# Fitting a minibinder against a fungal target's strand

The starting design is a 63-residue minibinder that lays its fourth strand alongside a target strand and rests its second helix on the neighbouring surface. The target is a Mucoromycota protein annotated as a mitogen-activated protein kinase. All structures and binding outcomes here are computed, not measured.

Target sequence: MSSMSVQDAVETLSFPYYDQGLKAVAISDRDGVTLVKCLSSTASPSILEQVLPTTFAVANAQASKLGLKKNKSIVSIFGLHQVVQLDQSPLIITMVANAHANTGALLDLGNALKEITQVIVNAMQKQQAGNGGVV

Starting design: SIEIPIGEYTLVIMPDPKLPGWARLKMKKGDKILAQVIAEAEDVAENLEAYIEHLLALVEYFN

Predicted structure:
């Protein structure tokens, strides 16, 4: 029996939060390349693209000054959105929700998603090990 | 809470009422809140200028 896929795991963890205002979850690298994306059935298909480039570009430009490595979570609330970003180097977890969604609940989901990011990081390291020469 | 005038805006800094140890930063114009950032209070205290710059960027980009 194969284990649940990363996509399936993210969807499973995220599903209960859609009734609490969650719209989207993305796991990306620091260059903005999306590795996993999950959307609420009621969310605009472009919600991540609408907020991720602007919020991610702003946060990423500020990350070296804000010490995103030191600052493991940043919550930004603007317009009708709440964007929660968690640093799980080399990956970033981004959650987009209604502006009035419970921030603590989003942070709880984010912490659960950190364990899934380890699976992605391990897979990335195995691919890179072909060049780096480590087991 | 602390209120700091920044040009035409007012920055409000307060402890977050629901997340102990976190700070809430609001950028306001008059009575209207244009953007907010929530982060750990120690990080905000150590990097306040950077958080203000982040807030201003949110305000300008989305307003």

Binder Gln36 and Ile38 form backbone hydrogen bonds with target Ile77 and Val75. On the binder's helix, His54 hydrogen-bonds to target Ser76, while Leu58 and Phe62 lean on target Phe78. Binder Leu19 and Trp22 meet target Leu107.

Each variant is compared with the parent sequence, the best design so far. Residues belong to the binder unless marked as the target's.

## The second helix and the sheet beside it

Does I2E+E40Q+A57R make the binder bind better? Yes, predicted binding goes up, and this becomes the parent sequence. Position 2 stays off the interface, Gln40 now grazes target Lys72, and Arg57 touches target Val58 less than alanine did. Removing a negative charge near a lysine is no obvious advantage, and these contacts leave the gain unexplained.

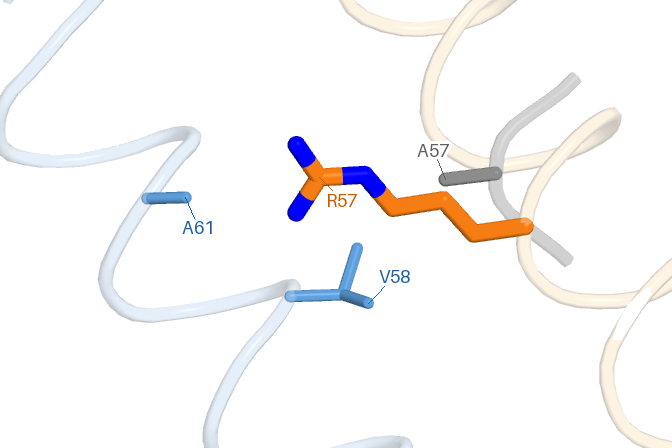
A57R beside target Val58 and Ala61, with the old side chain gray, the new one orange and target residues blue. In every panel, a dashed line is a polar contact in that particular model; the discussion ignores those that don't recur across predictions.

With R57K+Y61F+F62Y, is binding tightened or loosened? Seemingly neither, as modelled, so the parent sequence stays. Lys57 leaves the target, while Phe61 settles against target Gln50. Tyr62 keeps target Phe78 but loses target Thr54. Both aromatic positions retain their rings, which may explain the tolerance.

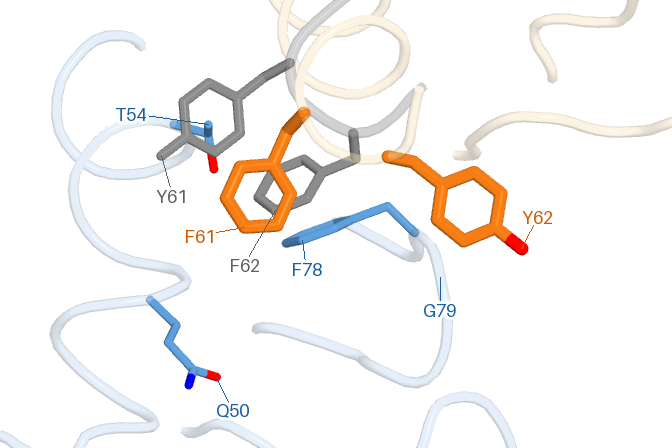
F62Y and Y61F with target Gln50, Thr54, Phe78 and Gly79.

Does W22N+R57Y compromise recognition of the target? No, predicted recognition is about the same, and neither mutation is kept. Asn22 gives up tryptophan's contacts with target Ser73 and Leu107, while Tyr57 finds target Pro53. Either the tryptophan is dispensable or the new packing offsets its loss.

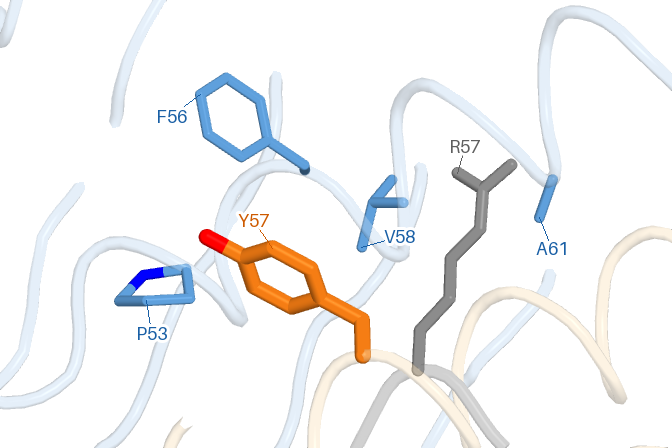
R57Y with target Pro53, Phe56, Val58 and Ala61.

Could W22L+V37M boost affinity? No, predicted binding falls sharply, and the binder can no longer be placed reliably. Val37 had lightly touched target Ile74, Val75 and Ser76. Valine's branched side chain favors strands, so flexible methionine may unsettle the pairing, although its effect cannot be separated from losing Trp22.

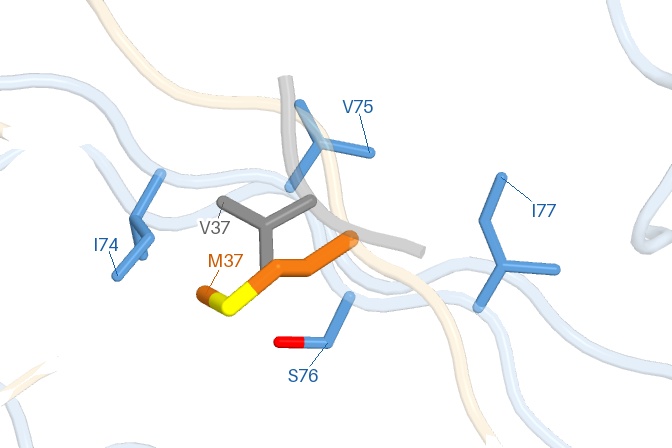
V37M beside target Ile74 through Ile77.

Which way does binding move with R24Q+Y61W? Downward: predicted binding deteriorates. Gln24 loses arginine's faint contact with target Ile77. Trp61 reaches target Pro53, and neighbouring Phe62 comes off target Thr54, suggesting that the larger ring disturbs the end of the helix.

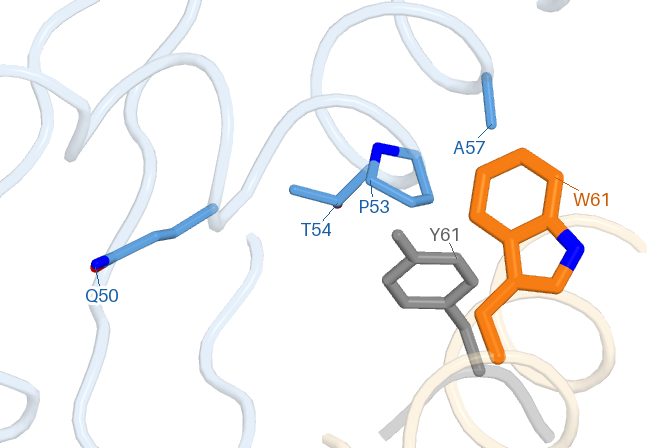
Y61W with target Gln50, Pro53, Thr54 and Ala57.

Does A39L+L58F+F62I make the binder hold on better? No, it is predicted to bind far worse. Phe58 adds target Thr54 and Ser76 to its contacts, but Ile62 only skims target Phe78, and Leu19 loses target Leu107. Leu39, like alanine, merely grazes target Ser73. More packing at one position need not improve the whole interface.

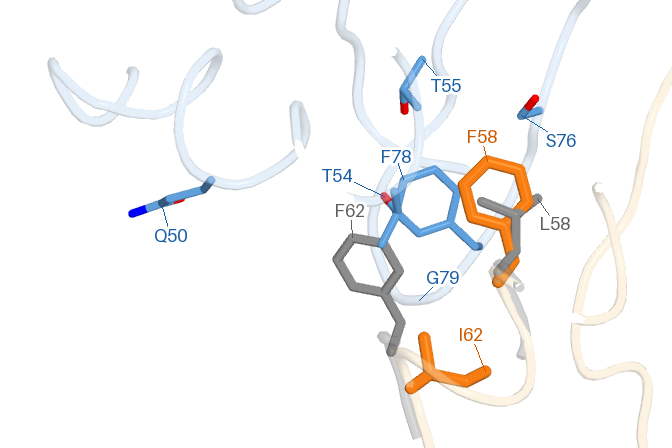
L58F and F62I with target Thr54, Ser76 and Phe78.

Does W22F+A50F+L58Y tighten or loosen binding? Neither, by the look of the prediction, so the parent sequence stands. Phe22 preserves tryptophan's contacts, and position 50 trades target Leu66 for target Ala61 and Ile74. Tyr58 keeps target Phe78 and hydrogen-bonds to target Thr54, which Phe62 loses. Gln40 also gains bonds to the target backbone, yet no net benefit appears.

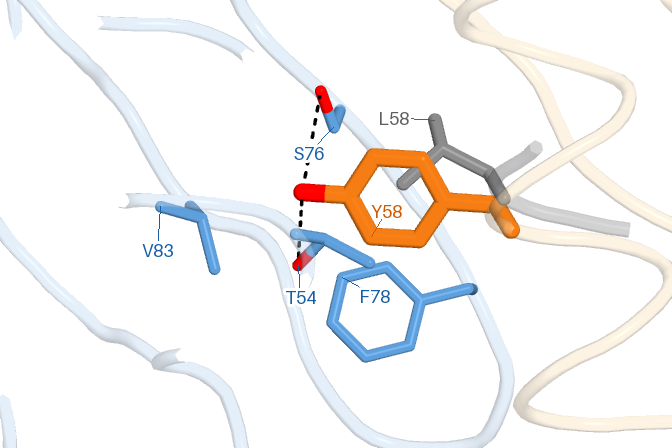
L58Y with target Thr54, Ser76, Phe78 and Val83.

Could A50T+Y51E strengthen binding? No, it is expected to weaken it greatly. Position 50 moves from target Leu66 to target Ala59, and Glu51 replaces a light touch on target Ile74 with a hydrogen bond to target Asn71. Despite a new salt bridge from Glu42 to target Lys69, His54 and Phe62 both lose packing. The more polar helix face may seat less well.

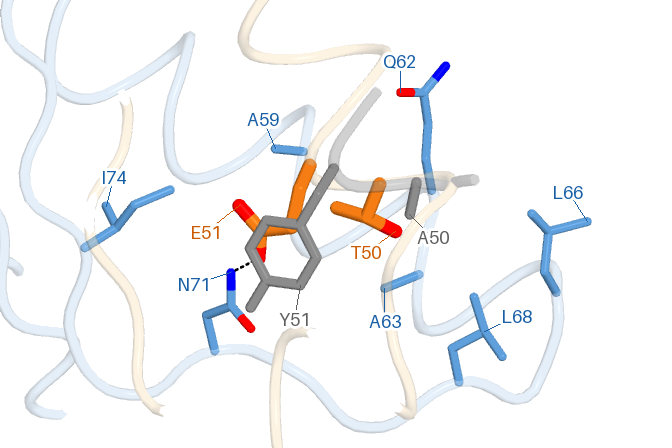
A50T and Y51E with target Ala59, Leu66, Asn71 and Ile74.

In which direction does R24Y+V37F+A50I take binding? Steeply downward in the prediction, with no trustworthy bound arrangement to inspect. Arg24 and Val37 had brushed the target strand, and Ala50 had rested on target Leu66. Enlarging Val37 again accompanies an uncertain placement, which suggests crowding without proving it.

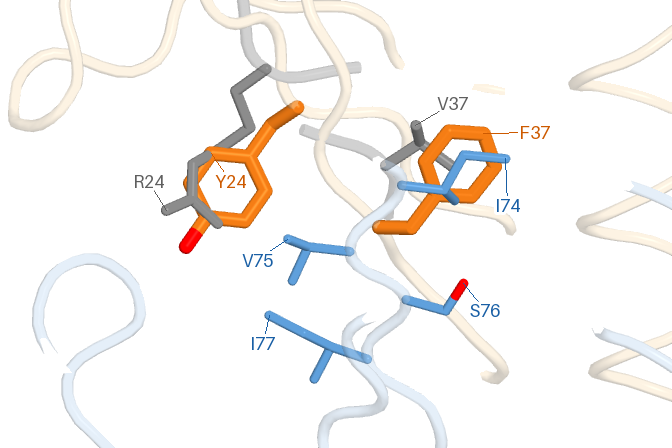
V37F and R24Y beside target Ile74 through Ile77.

## The third strand and the nearby loop

Does K26E+K29R+L55A improve binding? No, computed binding stays about the same, and the mutations are left behind. None of these positions steadily contacts the target before or after, which probably explains why even a charge reversal is tolerated. Added packing by Val37 and His54 brings no clear advantage.

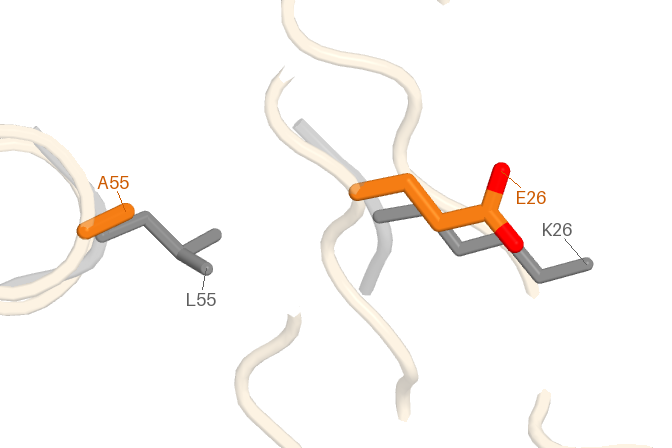
K26E and L55A, with no target residue near enough to draw.

With L19N+R57E, is binding tightened or loosened? Loosened, according to the prediction. Asn19 loses leucine's contact with target Leu107, and Glu57 loses arginine's light touch on target Val58. A polar amide is a poor partner for leucine, so lost hydrophobic packing is a plausible cause. A new hydrogen bond from Tyr61 to target Gln50's backbone does not compensate.

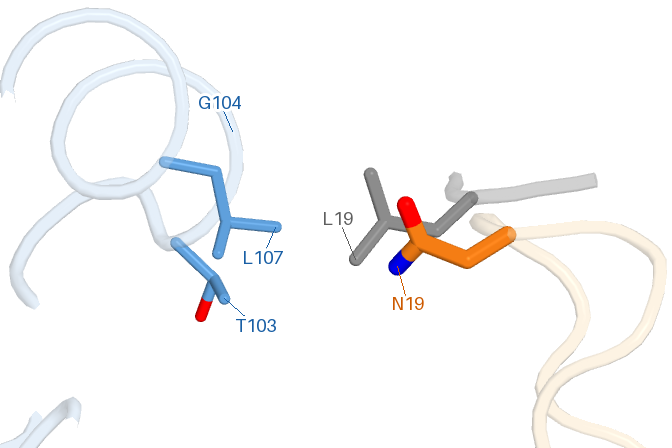
L19N with target Thr103, Gly104 and Leu107.

Does W22Y+Y61E compromise recognition? No, predicted recognition improves, and this becomes the parent sequence. Tyr22 exchanges tryptophan's packing for a hydrogen bond to target Ser73, and Gln40 gains one to that serine's backbone. Glu61 only grazes target Thr54. Tyrosine's hydroxyl may suit this polar spot, though neither mutation is tested alone.

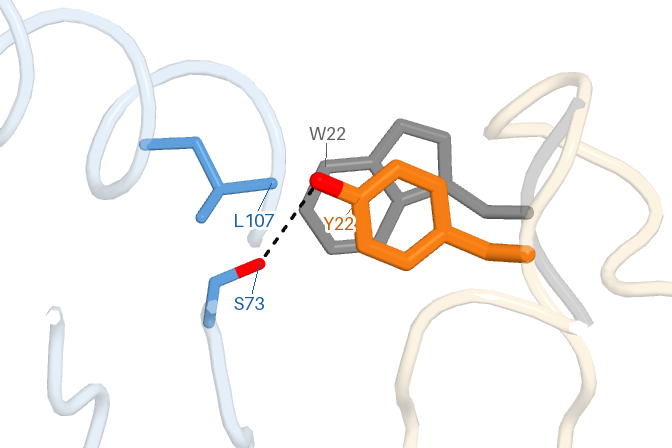
W22Y with target Ser73 and Leu107.

## The paired strands and the helix face

Could A35F+Y51L+R57Y raise affinity? No, predicted affinity drops a long way. Phe35 presses on target Ser76 and Phe78, and Tyr57 on target Val58, but Leu51 loses target Ile74. The binder shifts, breaking His54's bond to target Ser76 and Leu58's contact with target Phe78. A ring replacing small Ala35 may compete with the helix for this surface.

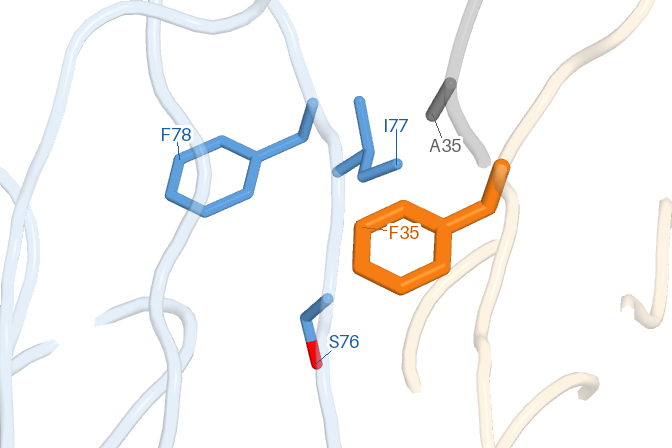
A35F with target Ser76, Ile77 and Phe78.

Which way does I13V+L55A+F62H move binding? The prediction shows no clear change, so the parent sequence remains. Positions 13 and 55 stay clear of the target. His62 retains phenylalanine's packing against target Thr54 and Phe78 and adds a hydrogen bond to the threonine, suggesting that a polar ring can serve here too.

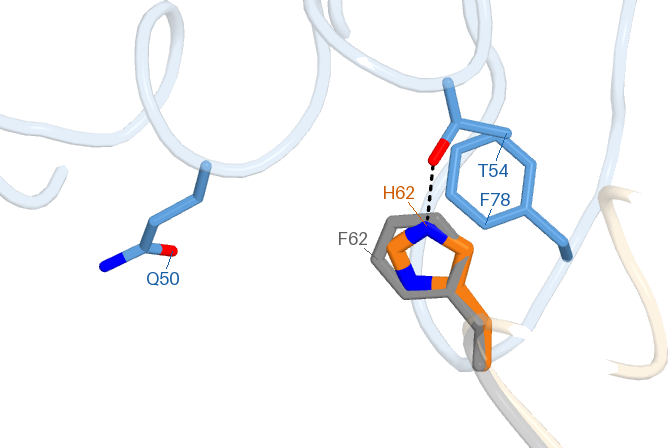
F62H with target Gln50, Thr54 and Phe78.

Does A35L+I38V+L58R make the binder bind better? No, modelled binding is much worse. Val38 preserves the backbone pairing with target Val75. Leu35 now packs against target Phe78, while Arg58 leaves that ring for target Thr54, and His54 loses target Val58 and Ser76. Bulk at 35 or charge at 58 could disrupt this hydrophobic patch.

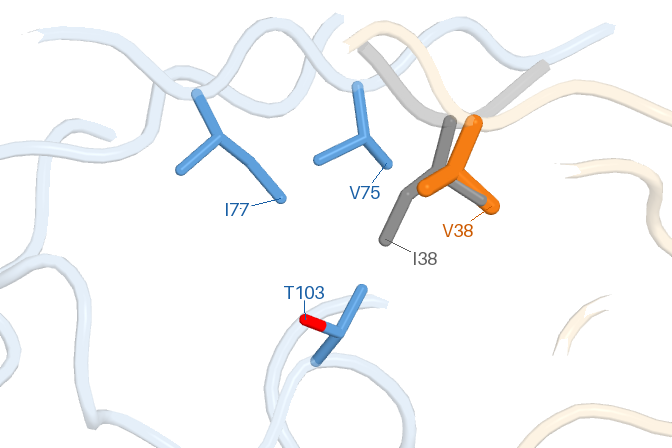
I38V with target Val75, Ile77 and Thr103.

Is binding tighter or looser with Q36Y+A39Q+Q40L? Far looser, as computed. Tyr36 keeps the backbone bond to target Ile77, but Leu40's side chain cannot hydrogen-bond, and both it and Tyr22 lose their bonds to target Ser73. Gln39's new bond to that serine's backbone seems an inadequate replacement, and Leu19 and Asp43 also lose packing.

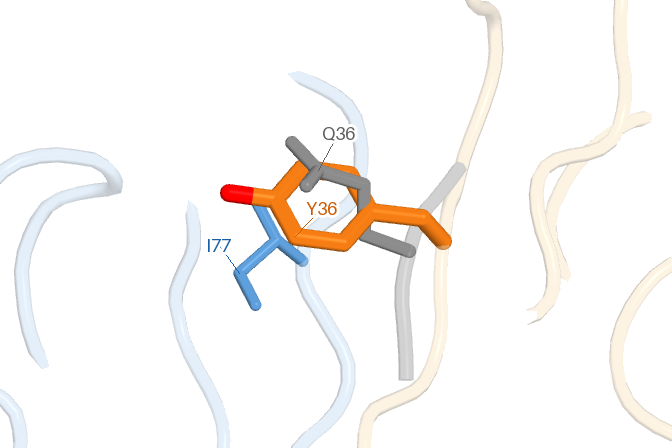
Q36Y beside target Ile77.

Does H54S+F62N compromise recognition? Yes, predicted recognition suffers badly, and the binder shifts. His54 had packed against target Thr55 and Val58 while bonding to target Ser76; serine appears too short to do both jobs. Asn62 still meets target Phe78 but lacks a ring and loses target Thr54.

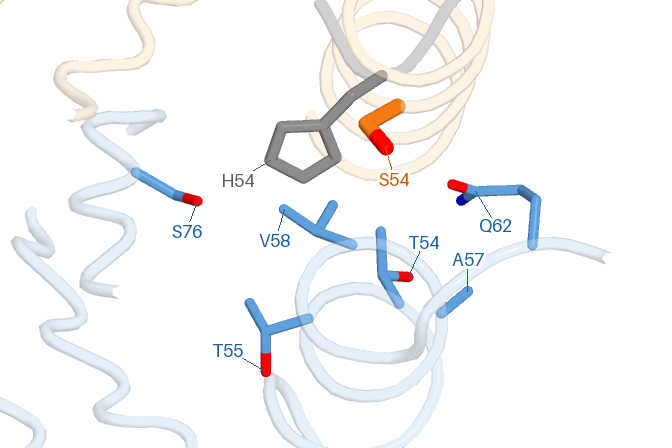
H54S with target Thr55, Val58, Gln62 and Ser76.

Could Q40W+Y51N boost affinity? No, it is expected to stay level, and the parent sequence is retained. The binder shifts, and positions 22 and 40 lose their bonds to target Ser73. Asn51 trades target Ile74 for a hydrogen bond to target Asn71, while Tyr22 and Val37 gain packing. Other contacts can apparently replace the serine bonds.

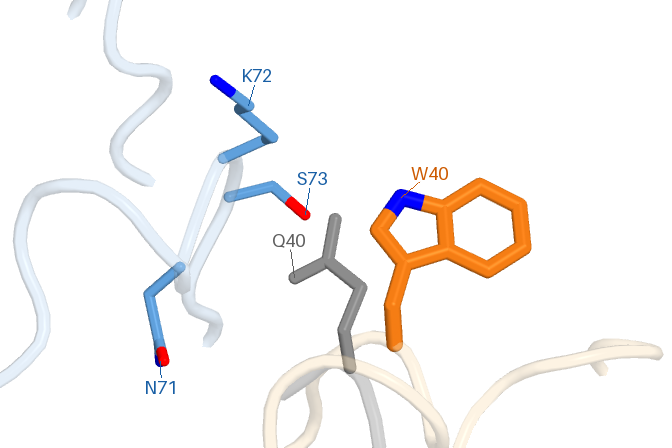
Q40W with target Asn71, Lys72 and Ser73.

## The interface as a whole

The best design overall carries I2E+W22Y+E40Q+A57R+Y61E. It is predicted to bind better than the start, with a confidently modelled interface.

Final sequence: SEEIPIGEYTLVIMPDPKLPGYARLKMKKGDKILAQVIAQAEDVAENLEAYIEHLLRLVEEFN

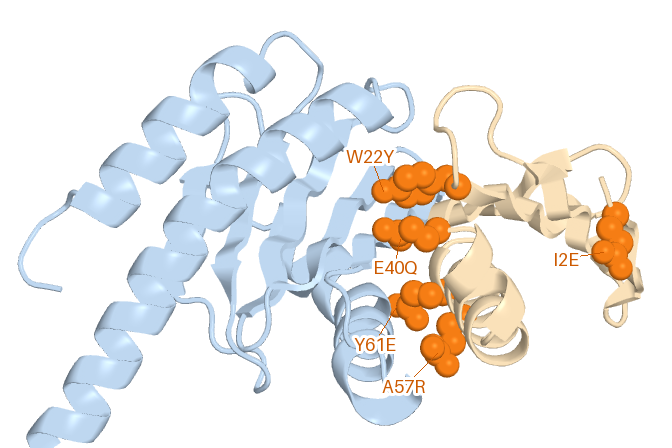
The final complex, with the target pale blue, the binder pale orange and side chains that differ from the start as orange spheres.

What does this target want from a binder? Because the mutations come in groups, each preference is an inference. The predictions favor backbone pairing from positions 36 and 38 to target Ile77 and Val75, with compact Ala35, Val37 and Ala39 alongside. On the helix, they favor His54 for both packing and hydrogen bonding, Leu58 against target Phe78 (tyrosine is tolerated), and a ring at 62, whether phenylalanine, tyrosine or histidine.

Around that centre, they favor hydrophobic Leu19 against target Leu107, hydrogen-bonding Tyr22 and Gln40 at target Ser73, and Tyr51 on target Ile74, although the last three can be replaced in some combinations. They argue against enlarging positions 35, 37 or 39, shrinking His54, putting a charge at 58, removing the ring at 62 or making position 19 polar.